Designing a nanobody against a DUF4178 domain-containing protein

The surface this nanobody covers is a set of strands and neighbouring loops, mixing aromatic and aliphatic side chains with polar groups. It belongs to a DUF4178 domain-containing protein from a Cloacimonadota bacterium.

Target sequence: MLMPLRVGNFWIYGAGFTDDESNLFDGFKIEITGKLEIQYNETEKEVFVFRLSELQGEEWSFLQNVWFNYEDNGLYLYYYNPNTPYEILRVMIHRNPMEIGDEWQSVMNEEASCTENEIEITTNAGMFDCYEITSSNGKGYFCPEVGFVKGLFYIAFWHVINTSLIEYGTTD

Starting nanobody: EVQLVESGGGLVQAGGSLRLFCAASGFTFDDYADAWLRQAPGKRREWVALIYSNGRTLYADSVKDRFTISRDNAKNTVSLQMNSLKPEDTAIYFCAREFAPFGELWGQGTQVTVSS

The predicted pose of the binder on its target:
């Protein structure tokens, strides 16, 4: 699995920049804080709750919660349909298992593909062998048993940032 | 039913001010961001101002220091104070609320016209 899902896992990323070179965030943190049961297509699903926070000075300030879990074919984001209250939709973040040439419809109606495997990525958190996911907006790097490490990350209101991993804590 | 309804648009002279309001109704979520966007005739819709759940604000360079976004959580409203208006600010202004990176609720828009 690329992203290890366990309550207590966390990732800290550095400054996030847009394509316009505007610094949106000095840093952000993702934490898995718990689990929820939701209704998706009349089926009860368990999801992990990811808490997203931004760095303000030396303190973390909450931004939002998002919901993820693996299904048989990939990692999915679950979210409320804003046009139909209480309806939950989902979108695939990446395939699982992942193979070069895999294609899927991802966030923002972008077509995403796996374009490389075992590509070495260096960050302040270390060196990792990763899969490369490519979309029209850029590239993102997801590494087995680590998760998202570097590259393109989507955040609220169509903001796309580039960032890299500074620190993380995951367990098996 | 979930709705965003904009109001406060109209005709104003260059250099003048307007305040737009966006009322949200139907349901509440704890984790959302609000934005104002605008679309001028023949142009793409562009973001103008944005306010995150933690209260942080961002502005497009073209409106920075002239426009102010604010939120009243008790009234479930978002507003945009627009000062020193220019003819280039003429557009339909839309309020939007995002619950997830791709789950945005949109209002119907309100026309702002700035005459020279």
């Amino acid at each position: 699995m690329l992203m290890p899902l366990r309550v207590g896992n966390f990732w800290i990323y550095g400054a996030g920049f847009t394509d316009d070179e505007s610094n949106l965030f000095d840093g952000f943190k993702i934490e898995i804080t718990g689990k929820l049961e939701i209704q998706y297509n009349e089926t009860e699903k368990e999801v992990f709750v990811f808490r997203l926070s931004e760095l303000q000075g030396e303190e973390w300030s909450f931004l939002q919660n998002v919901w993820f879990n693996y299904e048989d074919n990939g990692l999915y984001l679950y979210y409320y349909n804003p046009n139909t209250p209480y309806e939950i939709l989902r979108v695939m973040i990446h395939r699982n298992p992942m193979e070069i040439g895999d294609e899927w419809q991802s966030v923002m109606n972008e077509e995403a593909s796996c374009t490389e495997n075992e590509i070495e990525i260096t960050t302040n958190a270390g060196m990792f062998d990763c899969y490369e996911i490519t979309s029209s907006n850029g590239k993102g790097y997801f590494c087995p048993e680590v998760g998202f490490v570097k590259g393109l990350f989507y955040i609220a209101f169509w903001h796309v940032i580039n960032t890299s991993l500074i620190e993380y804590g995951t367990t098996d | 039913e979930v709705q965003l309804v904009e109001s406060g648009g109209g005709l104003v002279q260059a250099g003048g001010s307007l305040r737009l309001f966006c009322a949200a109704s139907g349901f509440t979520f704890d984790d959302y961001a609000d934005a104002w966007l605008r679309q001028a005739p023949g142009k793409r819709r562009e973001w103008v101002a944005l306010i995150y759940s933690n209260g942080r604000t961002l502005y497009a360079d073209s409106v920075k220091d002239r426009f102010t976004i604010s939120r009243d959580n008790a009234k479930n409203t978002v507003s945009l104070q627009m000062n020193s208006l220019k003819p280039e600010d003429t557009a339909i202004y839309f309020c939007a609320r995002e619950f997830a990176p791709f789950g945005e609720l949109w209002g119907q828009g309100t026309q702002v016209t700035v005459s020279s």

Structures and outcomes alike are computed rather than measured, with each substitution's effect inferred from the modelled interface. Residues are numbered sequentially along each chain, not by an antibody scheme. Each step alters the current lead, meaning the best binder so far, and is compared with it. Substitutions carry forward only when a variant takes the lead.

Step 1. Q: Is a variant with aspartate 31 to isoleucine, leucine 50 to tyrosine, arginine 56 to valine and glutamate 104 to valine likely to gain or lose affinity? A: It is predicted to lose affinity, and has no reliable pose. The substitutions span all three CDR loops, removing side chains that hydrogen-bond to target Asn65, Leu24 and Trp158 and form a salt bridge with target Glu54. No single change can be blamed.

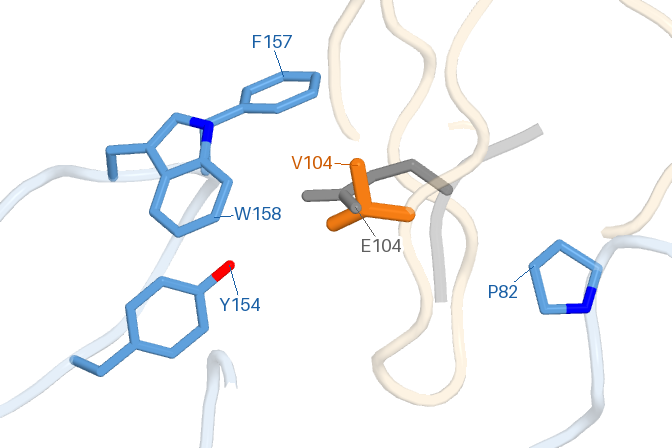
Glutamate 104 to valine near target Pro82, Tyr154, Phe157 and Trp158, with the old side chain gray, the new one orange and target residues blue. Here and below, any dashes link polar atoms that lie close in one sampled model; the description keeps to bonds found in a majority of the models.

Step 2. Q: Can leucine 50 to arginine, serine 53 to asparagine, asparagine 54 to valine and glutamate 98 to serine together be regarded as beneficial? A: No, the set is predicted to be detrimental. In the current lead, Ser53 and Glu98 hydrogen-bond to the target backbone at Leu63 and Phe157, respectively. The variant cannot be placed with confidence, so which change matters is unclear.

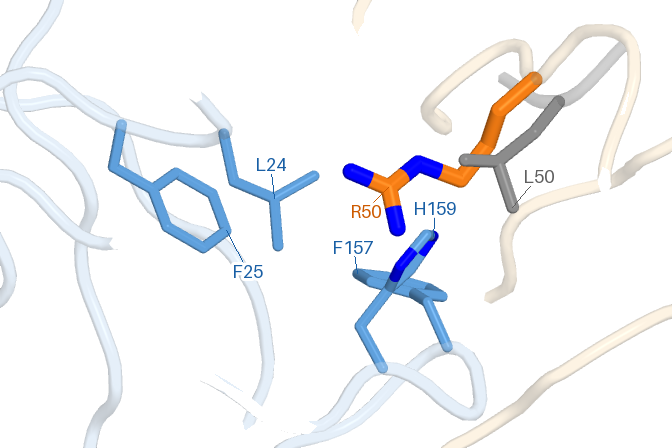
Leucine 50 to arginine near target Leu24, Phe25, Phe157 and His159.

Step 3. Q: Does asparagine 54 to leucine alone give a stronger or weaker binder than the current lead? A: Weaker, by prediction, with no dependable pose. Binder Asn54, in CDR2, hydrogen-bonds to target Glu54 and Ser61. Leucine is similar in size but cannot make those bonds, which probably explains the loss.

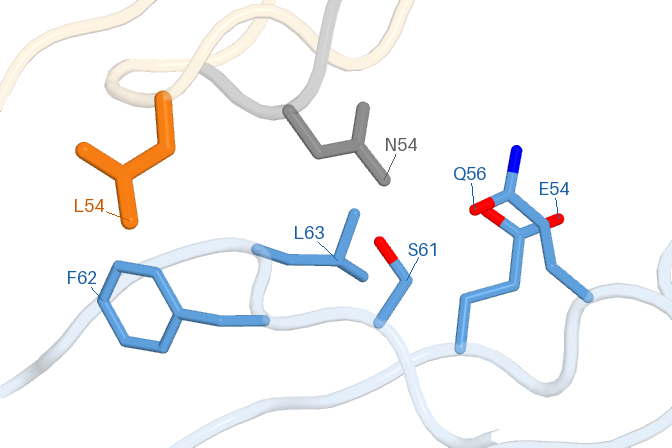
Asparagine 54 to leucine near target Glu54, Ser61 and Phe62.

Step 4. Q: Assess whether alanine 96 to glutamate is likely to raise or lower affinity. A: It is expected to lower it. Binder Ala96, at the base of CDR3, only grazes target Phe157. The variant's placement is uncertain, but a longer, charged side chain may be hard to accommodate beside that ring.

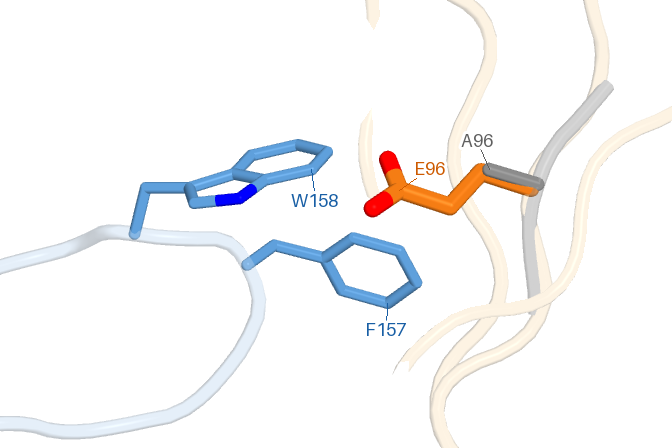
Alanine 96 to glutamate, laid onto the earlier pose, near target Phe157 and Trp158.

Step 5. Q: Can leucine 50 to histidine be regarded as beneficial for engaging the target? A: No, it is computed to be detrimental. Binder Leu50, in CDR2, rests against target Phe157 and His159. Histidine's rigid ring may fit this spot poorly, though there is no trustworthy pose to confirm that.

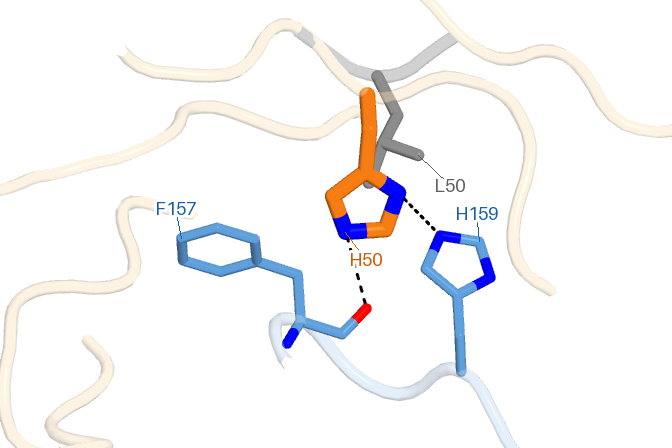
Leucine 50 to histidine near target Phe157 and His159.

Step 6. Q: Is the glycine 103 to serine variant a stronger or weaker binder? A: Stronger, as modelled, and it becomes the current lead. Gly103 in CDR3 only brushes target Tyr79 and Pro82, whereas serine lies against target Tyr80 and hydrogen-bonds to its backbone. That bond, perhaps with a less flexible loop, seems to outweigh the loss of binder Asp31's bond to target Asn65.

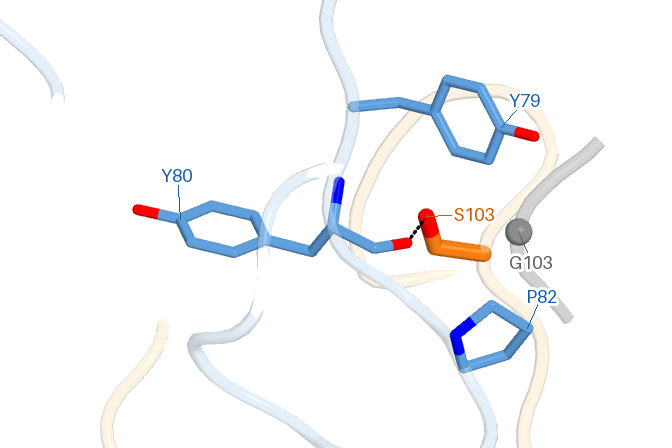
Glycine 103 to serine near target Tyr79, Tyr80 and Pro82.

Step 7. Q: Assess whether the leucine 58 to lysine variant is likely to gain or lose affinity. A: A large loss is predicted. Leu58 in CDR2 hardly reaches target Leu24, while lysine bonds to that residue's backbone and forms a salt bridge with target Glu54. However, binder Ser53, Asn54 and Arg56 each lose a hydrogen bond, suggesting that lysine competes with its neighbours for partners.

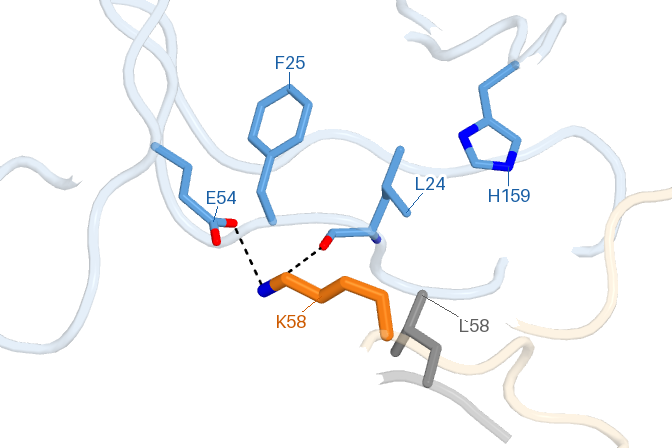
Leucine 58 to lysine near target Leu24, Phe25 and Glu54.

Step 8. Q: Can arginine 56 to tyrosine be regarded as beneficial? A: No, it is predicted to be highly detrimental, and no reliable pose emerges. Arg56 in CDR2 bonds to the backbone of target Leu24, contacts target Phe25 and pairs with the charge of target Glu54. Neutral tyrosine cannot supply that salt bridge, a plausible cause of the drop.

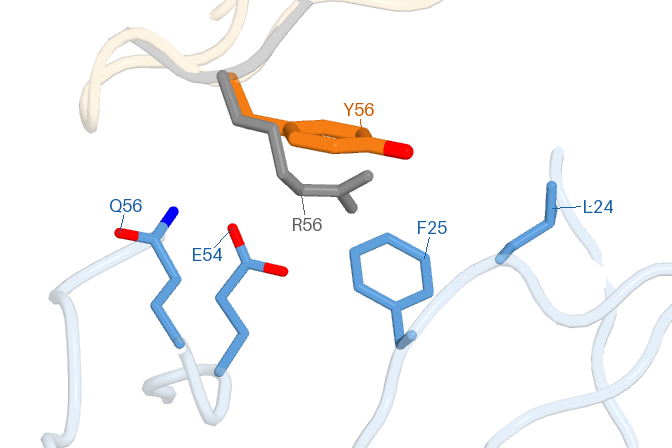
Arginine 56 to tyrosine, laid onto the earlier pose, near target Leu24, Phe25 and Glu54.

Step 9. Q: Do glycine 26 to methionine, serine 53 to phenylalanine, leucine 58 to serine and glutamate 98 to isoleucine make a stronger or weaker binder? A: Much weaker, by prediction, with no settled placement. Binder Gly26 and Leu58 make only marginal contact, but Ser53 and Glu98 both bond to the target backbone. Making those two hydrophobic may be costly, although neither change is isolated.

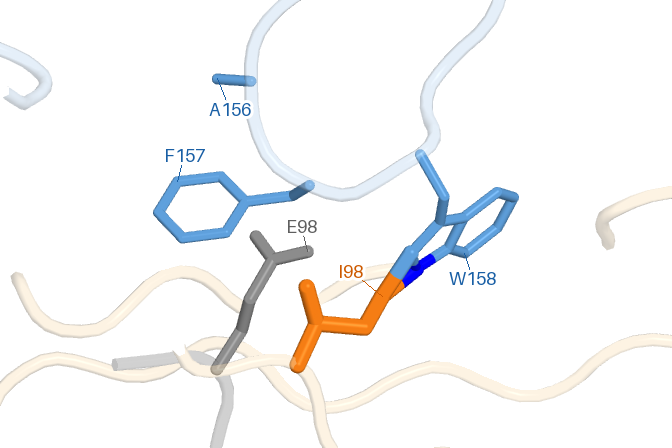
Glutamate 98 to isoleucine near target Ala156, Phe157 and Trp158.

Step 10. Q: Assess whether asparagine 54 to aspartate is likely to raise or lower affinity. A: It is expected to lower it sharply. Aspartate keeps asparagine's shape but replaces a hydrogen-bond donor with a negative charge beside target Glu54 and Ser61. Lost bonding and repulsion from the glutamate are reasonable inferences, though the variant's pose is uncertain.

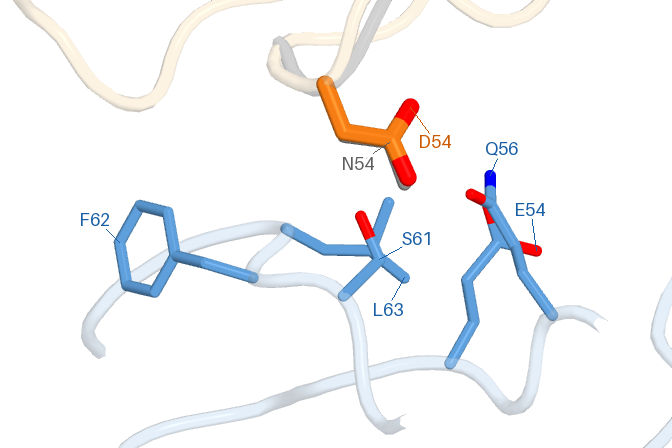
Asparagine 54 to aspartate, laid onto the earlier pose, near target Glu54, Gln56 and Ser61.

Step 11. Q: Can alanine 33 to isoleucine, asparagine 54 to serine, glutamate 98 to glutamine and proline 101 to glycine be regarded as beneficial? A: No, together they are computed to be very detrimental. In the current lead, Ala33 and Glu98 touch target Phe157, Pro101 meets target Gln64 and Val66, and Asn54 makes its hydrogen bonds. With all four changed and no convincing pose, individual effects cannot be separated.

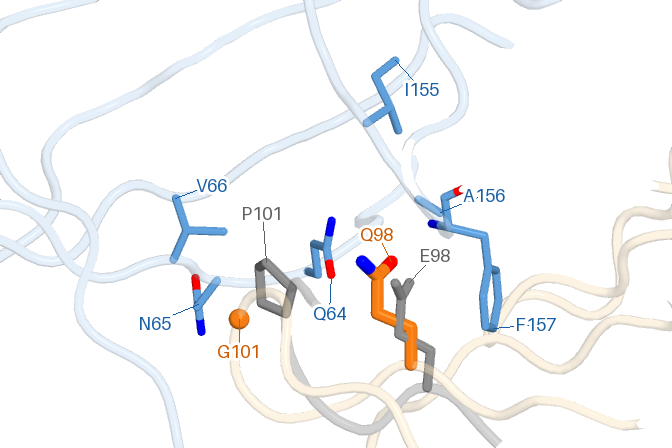
Proline 101 to glycine and glutamate 98 to glutamine near target Gln64, Val66, Ala156 and Phe157.

Step 12. Q: Is the leucine 50 to aspartate variant a stronger or weaker binder? A: Stronger, by prediction, so Asp50 joins Ser103 in the current lead. Leucine leans on target Phe157, whereas aspartate contacts and hydrogen-bonds to target Trp158. Binder Ala33 and Ala35 also leave target Phe157, while binder Phe27 gains contact with target Pro85 and Tyr86. A short acceptor for the tryptophan's ring NH may suit this site better than leucine or the bulkier histidine.

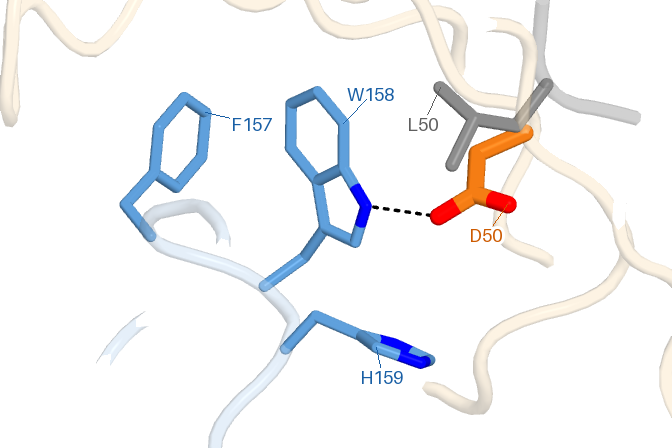
Leucine 50 to aspartate near target Phe157, Trp158 and His159.

Step 13. Q: Is a variant with phenylalanine 29 to tyrosine, aspartate 34 to glycine, leucine 58 to methionine and phenylalanine 99 to alanine likely to gain or lose affinity? A: A large loss is predicted. The pose shifts, and binder position 29 gives up target Tyr80, Pro85 and Tyr86, position 99 leaves target Pro82, and position 58 trades target Leu24 and Phe25 for His159. Lost aromatic packing may contribute, but no substitution is tested alone.

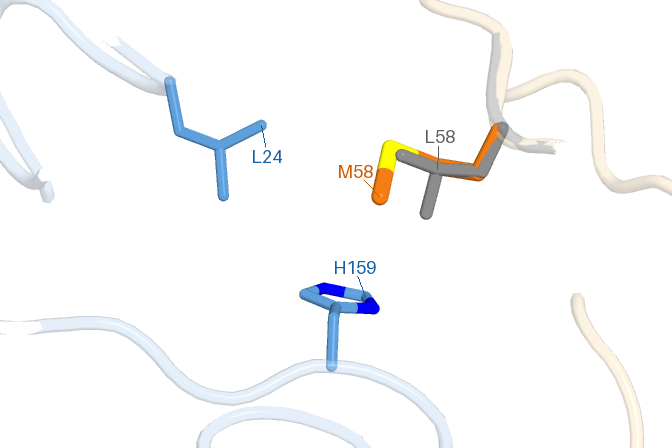
Leucine 58 to methionine, with the old binder laid onto the new pose, near target Leu24 and His159.

Step 14. Q: Can glutamate 98 to glutamine, proline 101 to valine, phenylalanine 102 to aspartate and glutamate 104 to isoleucine be regarded as beneficial? A: Yes, they are predicted to be beneficial, and all four CDR3 substitutions enter the current lead. Gln98 keeps the bond to the target backbone at Phe157 and adds one at Ile155. Val101 takes over target Val107, Met108 and Tyr154, previously covered by binder Phe102, while the new Asp102 bonds to the backbone of target Met108. Binder Ile104 offers target Phe157 a nonpolar neighbour in place of a charge. The credit belongs to the set.

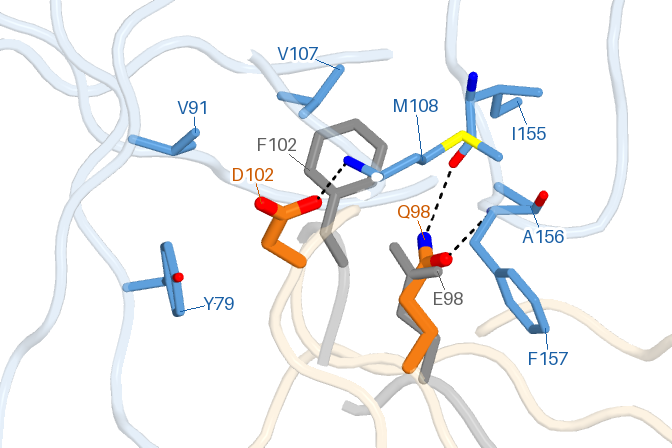
Glutamate 98 to glutamine and phenylalanine 102 to aspartate near target Tyr79, Val107, Met108, Ile155 and Phe157.

Step 15. Q: In this new background, does arginine 56 to tyrosine give a stronger or weaker binder? A: Much weaker, as modelled. Tyrosine hydrogen-bonds to target Glu54 and lies against target Gln56, but the salt bridge and the bond to target Leu24 are gone. As in step 8, a neutral ring appears to be a poor replacement for arginine's charge and reach.

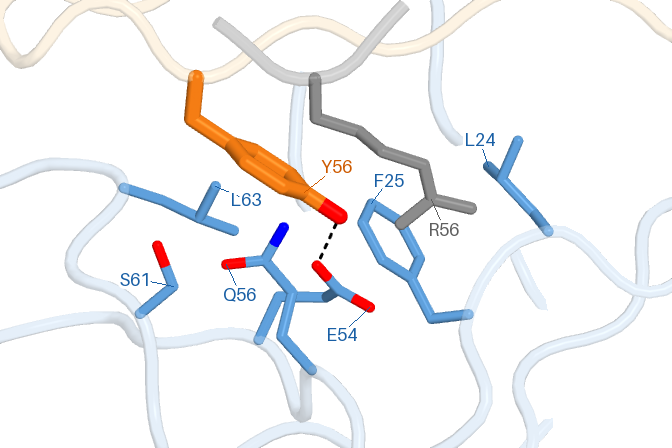
Arginine 56 to tyrosine near target Leu24, Glu54 and Gln56.

Step 16. Q: Assess whether the phenylalanine 29 to leucine variant is likely to gain or lose affinity. A: Likely neither; predicted affinity holds, and the current lead keeps Phe29. This CDR1 ring touches target Tyr80 and Pro85, while leucine retains only the tyrosine contact. That hydrophobic packing may be sufficient, even though binder Asp31 also loses its bond to target Asn65.

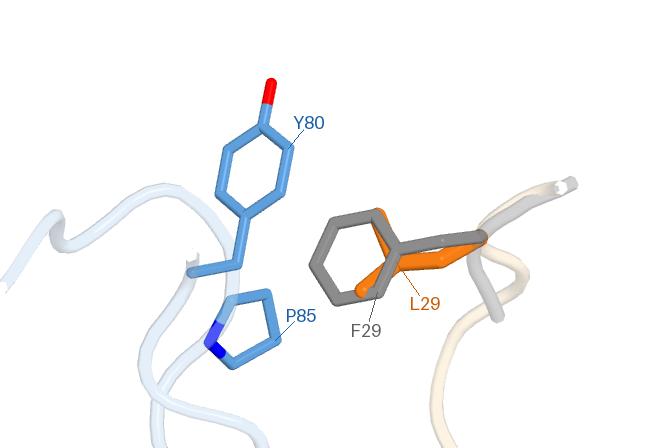
Phenylalanine 29 to leucine near target Tyr80 and Pro85.

Step 17. Q: Can asparagine 54 to isoleucine be regarded as beneficial? A: No, it is predicted to be detrimental. Isoleucine sits against target Ser61 and Phe62 but forfeits asparagine's hydrogen bonds to both and to target Glu54. Binder Ser53 also loses its bond to target Leu63. Packing apparently cannot replace this polar network.

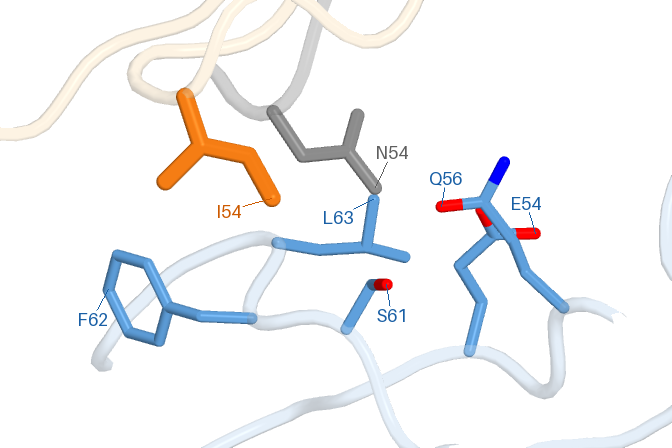
Asparagine 54 to isoleucine near target Glu54, Ser61, Phe62 and Leu63.

Step 18. Q: Do alanine 35 to isoleucine, aspartate 102 to asparagine, serine 103 to arginine and leucine 105 to glutamate make a stronger or weaker binder? A: Much weaker, by prediction, with no dependable pose. In the current lead, Ala35 touches target Trp158, Leu105 touches target Pro82, and Asp102 and Ser103 bond to the target backbone. Added bulk or misplaced charge could disturb these contacts, but the cause is unresolved.

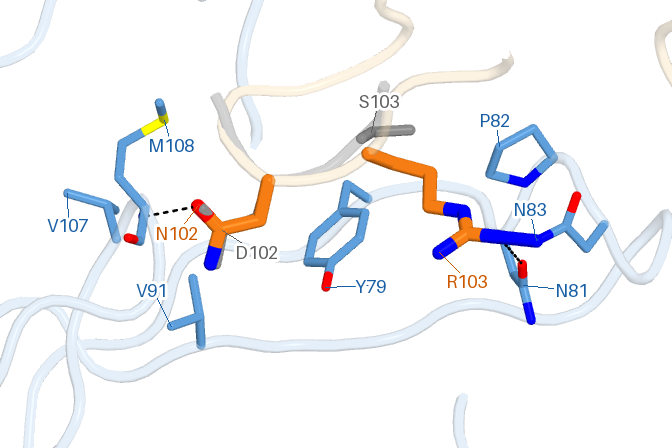
Aspartate 102 to asparagine and serine 103 to arginine near target Tyr79, Pro82, Val107 and Met108.

The best design overall comes from step 14 and carries Asp50, Gln98, Val101, Asp102, Ser103 and Ile104. It is predicted to bind far better than the starting nanobody.

Final sequence: EVQLVESGGGLVQAGGSLRLFCAASGFTFDDYADAWLRQAPGKRREWVADIYSNGRTLYADSVKDRFTISRDNAKNTVSLQMNSLKPEDTAIYFCARQFAVDSILWGQGTQVTVSS

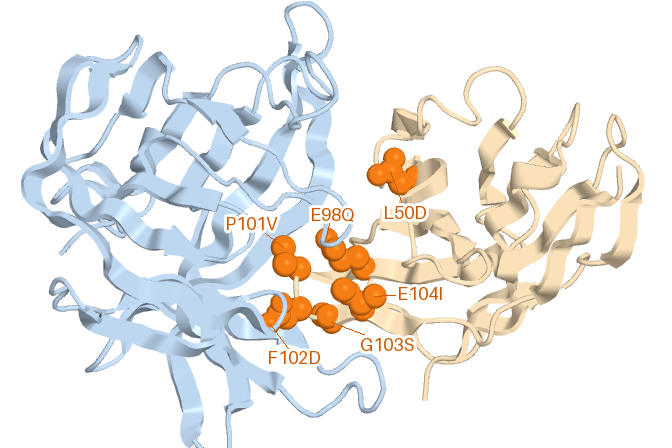
The final complex, with the target pale blue, the binder pale orange and side chains that differ from the start as orange spheres.

The predictions favor a binder with a precise polar network in CDR2: asparagine at 54 for target Glu54 and Ser61, and arginine at 56 for target Glu54 and the Leu24 backbone. They also favor aspartate at 50, which in the final model bonds to target Trp158 and His159, and serine at 103 for the backbone of target Tyr80. Single substitutions support each of these choices.

Elsewhere in CDR3, the favored residues are supported only as a group: glutamine at 98 and aspartate at 102 bonding to target backbone, with valine at 101 and isoleucine at 104 covering hydrophobic side chains. At binder position 29, either phenylalanine or leucine serves. The predictions argue against hydrophobic or acidic residues at 54, tyrosine at 56, histidine at 50, glutamate at 96 and lysine at 58, whose new bonds come with the loss of existing ones.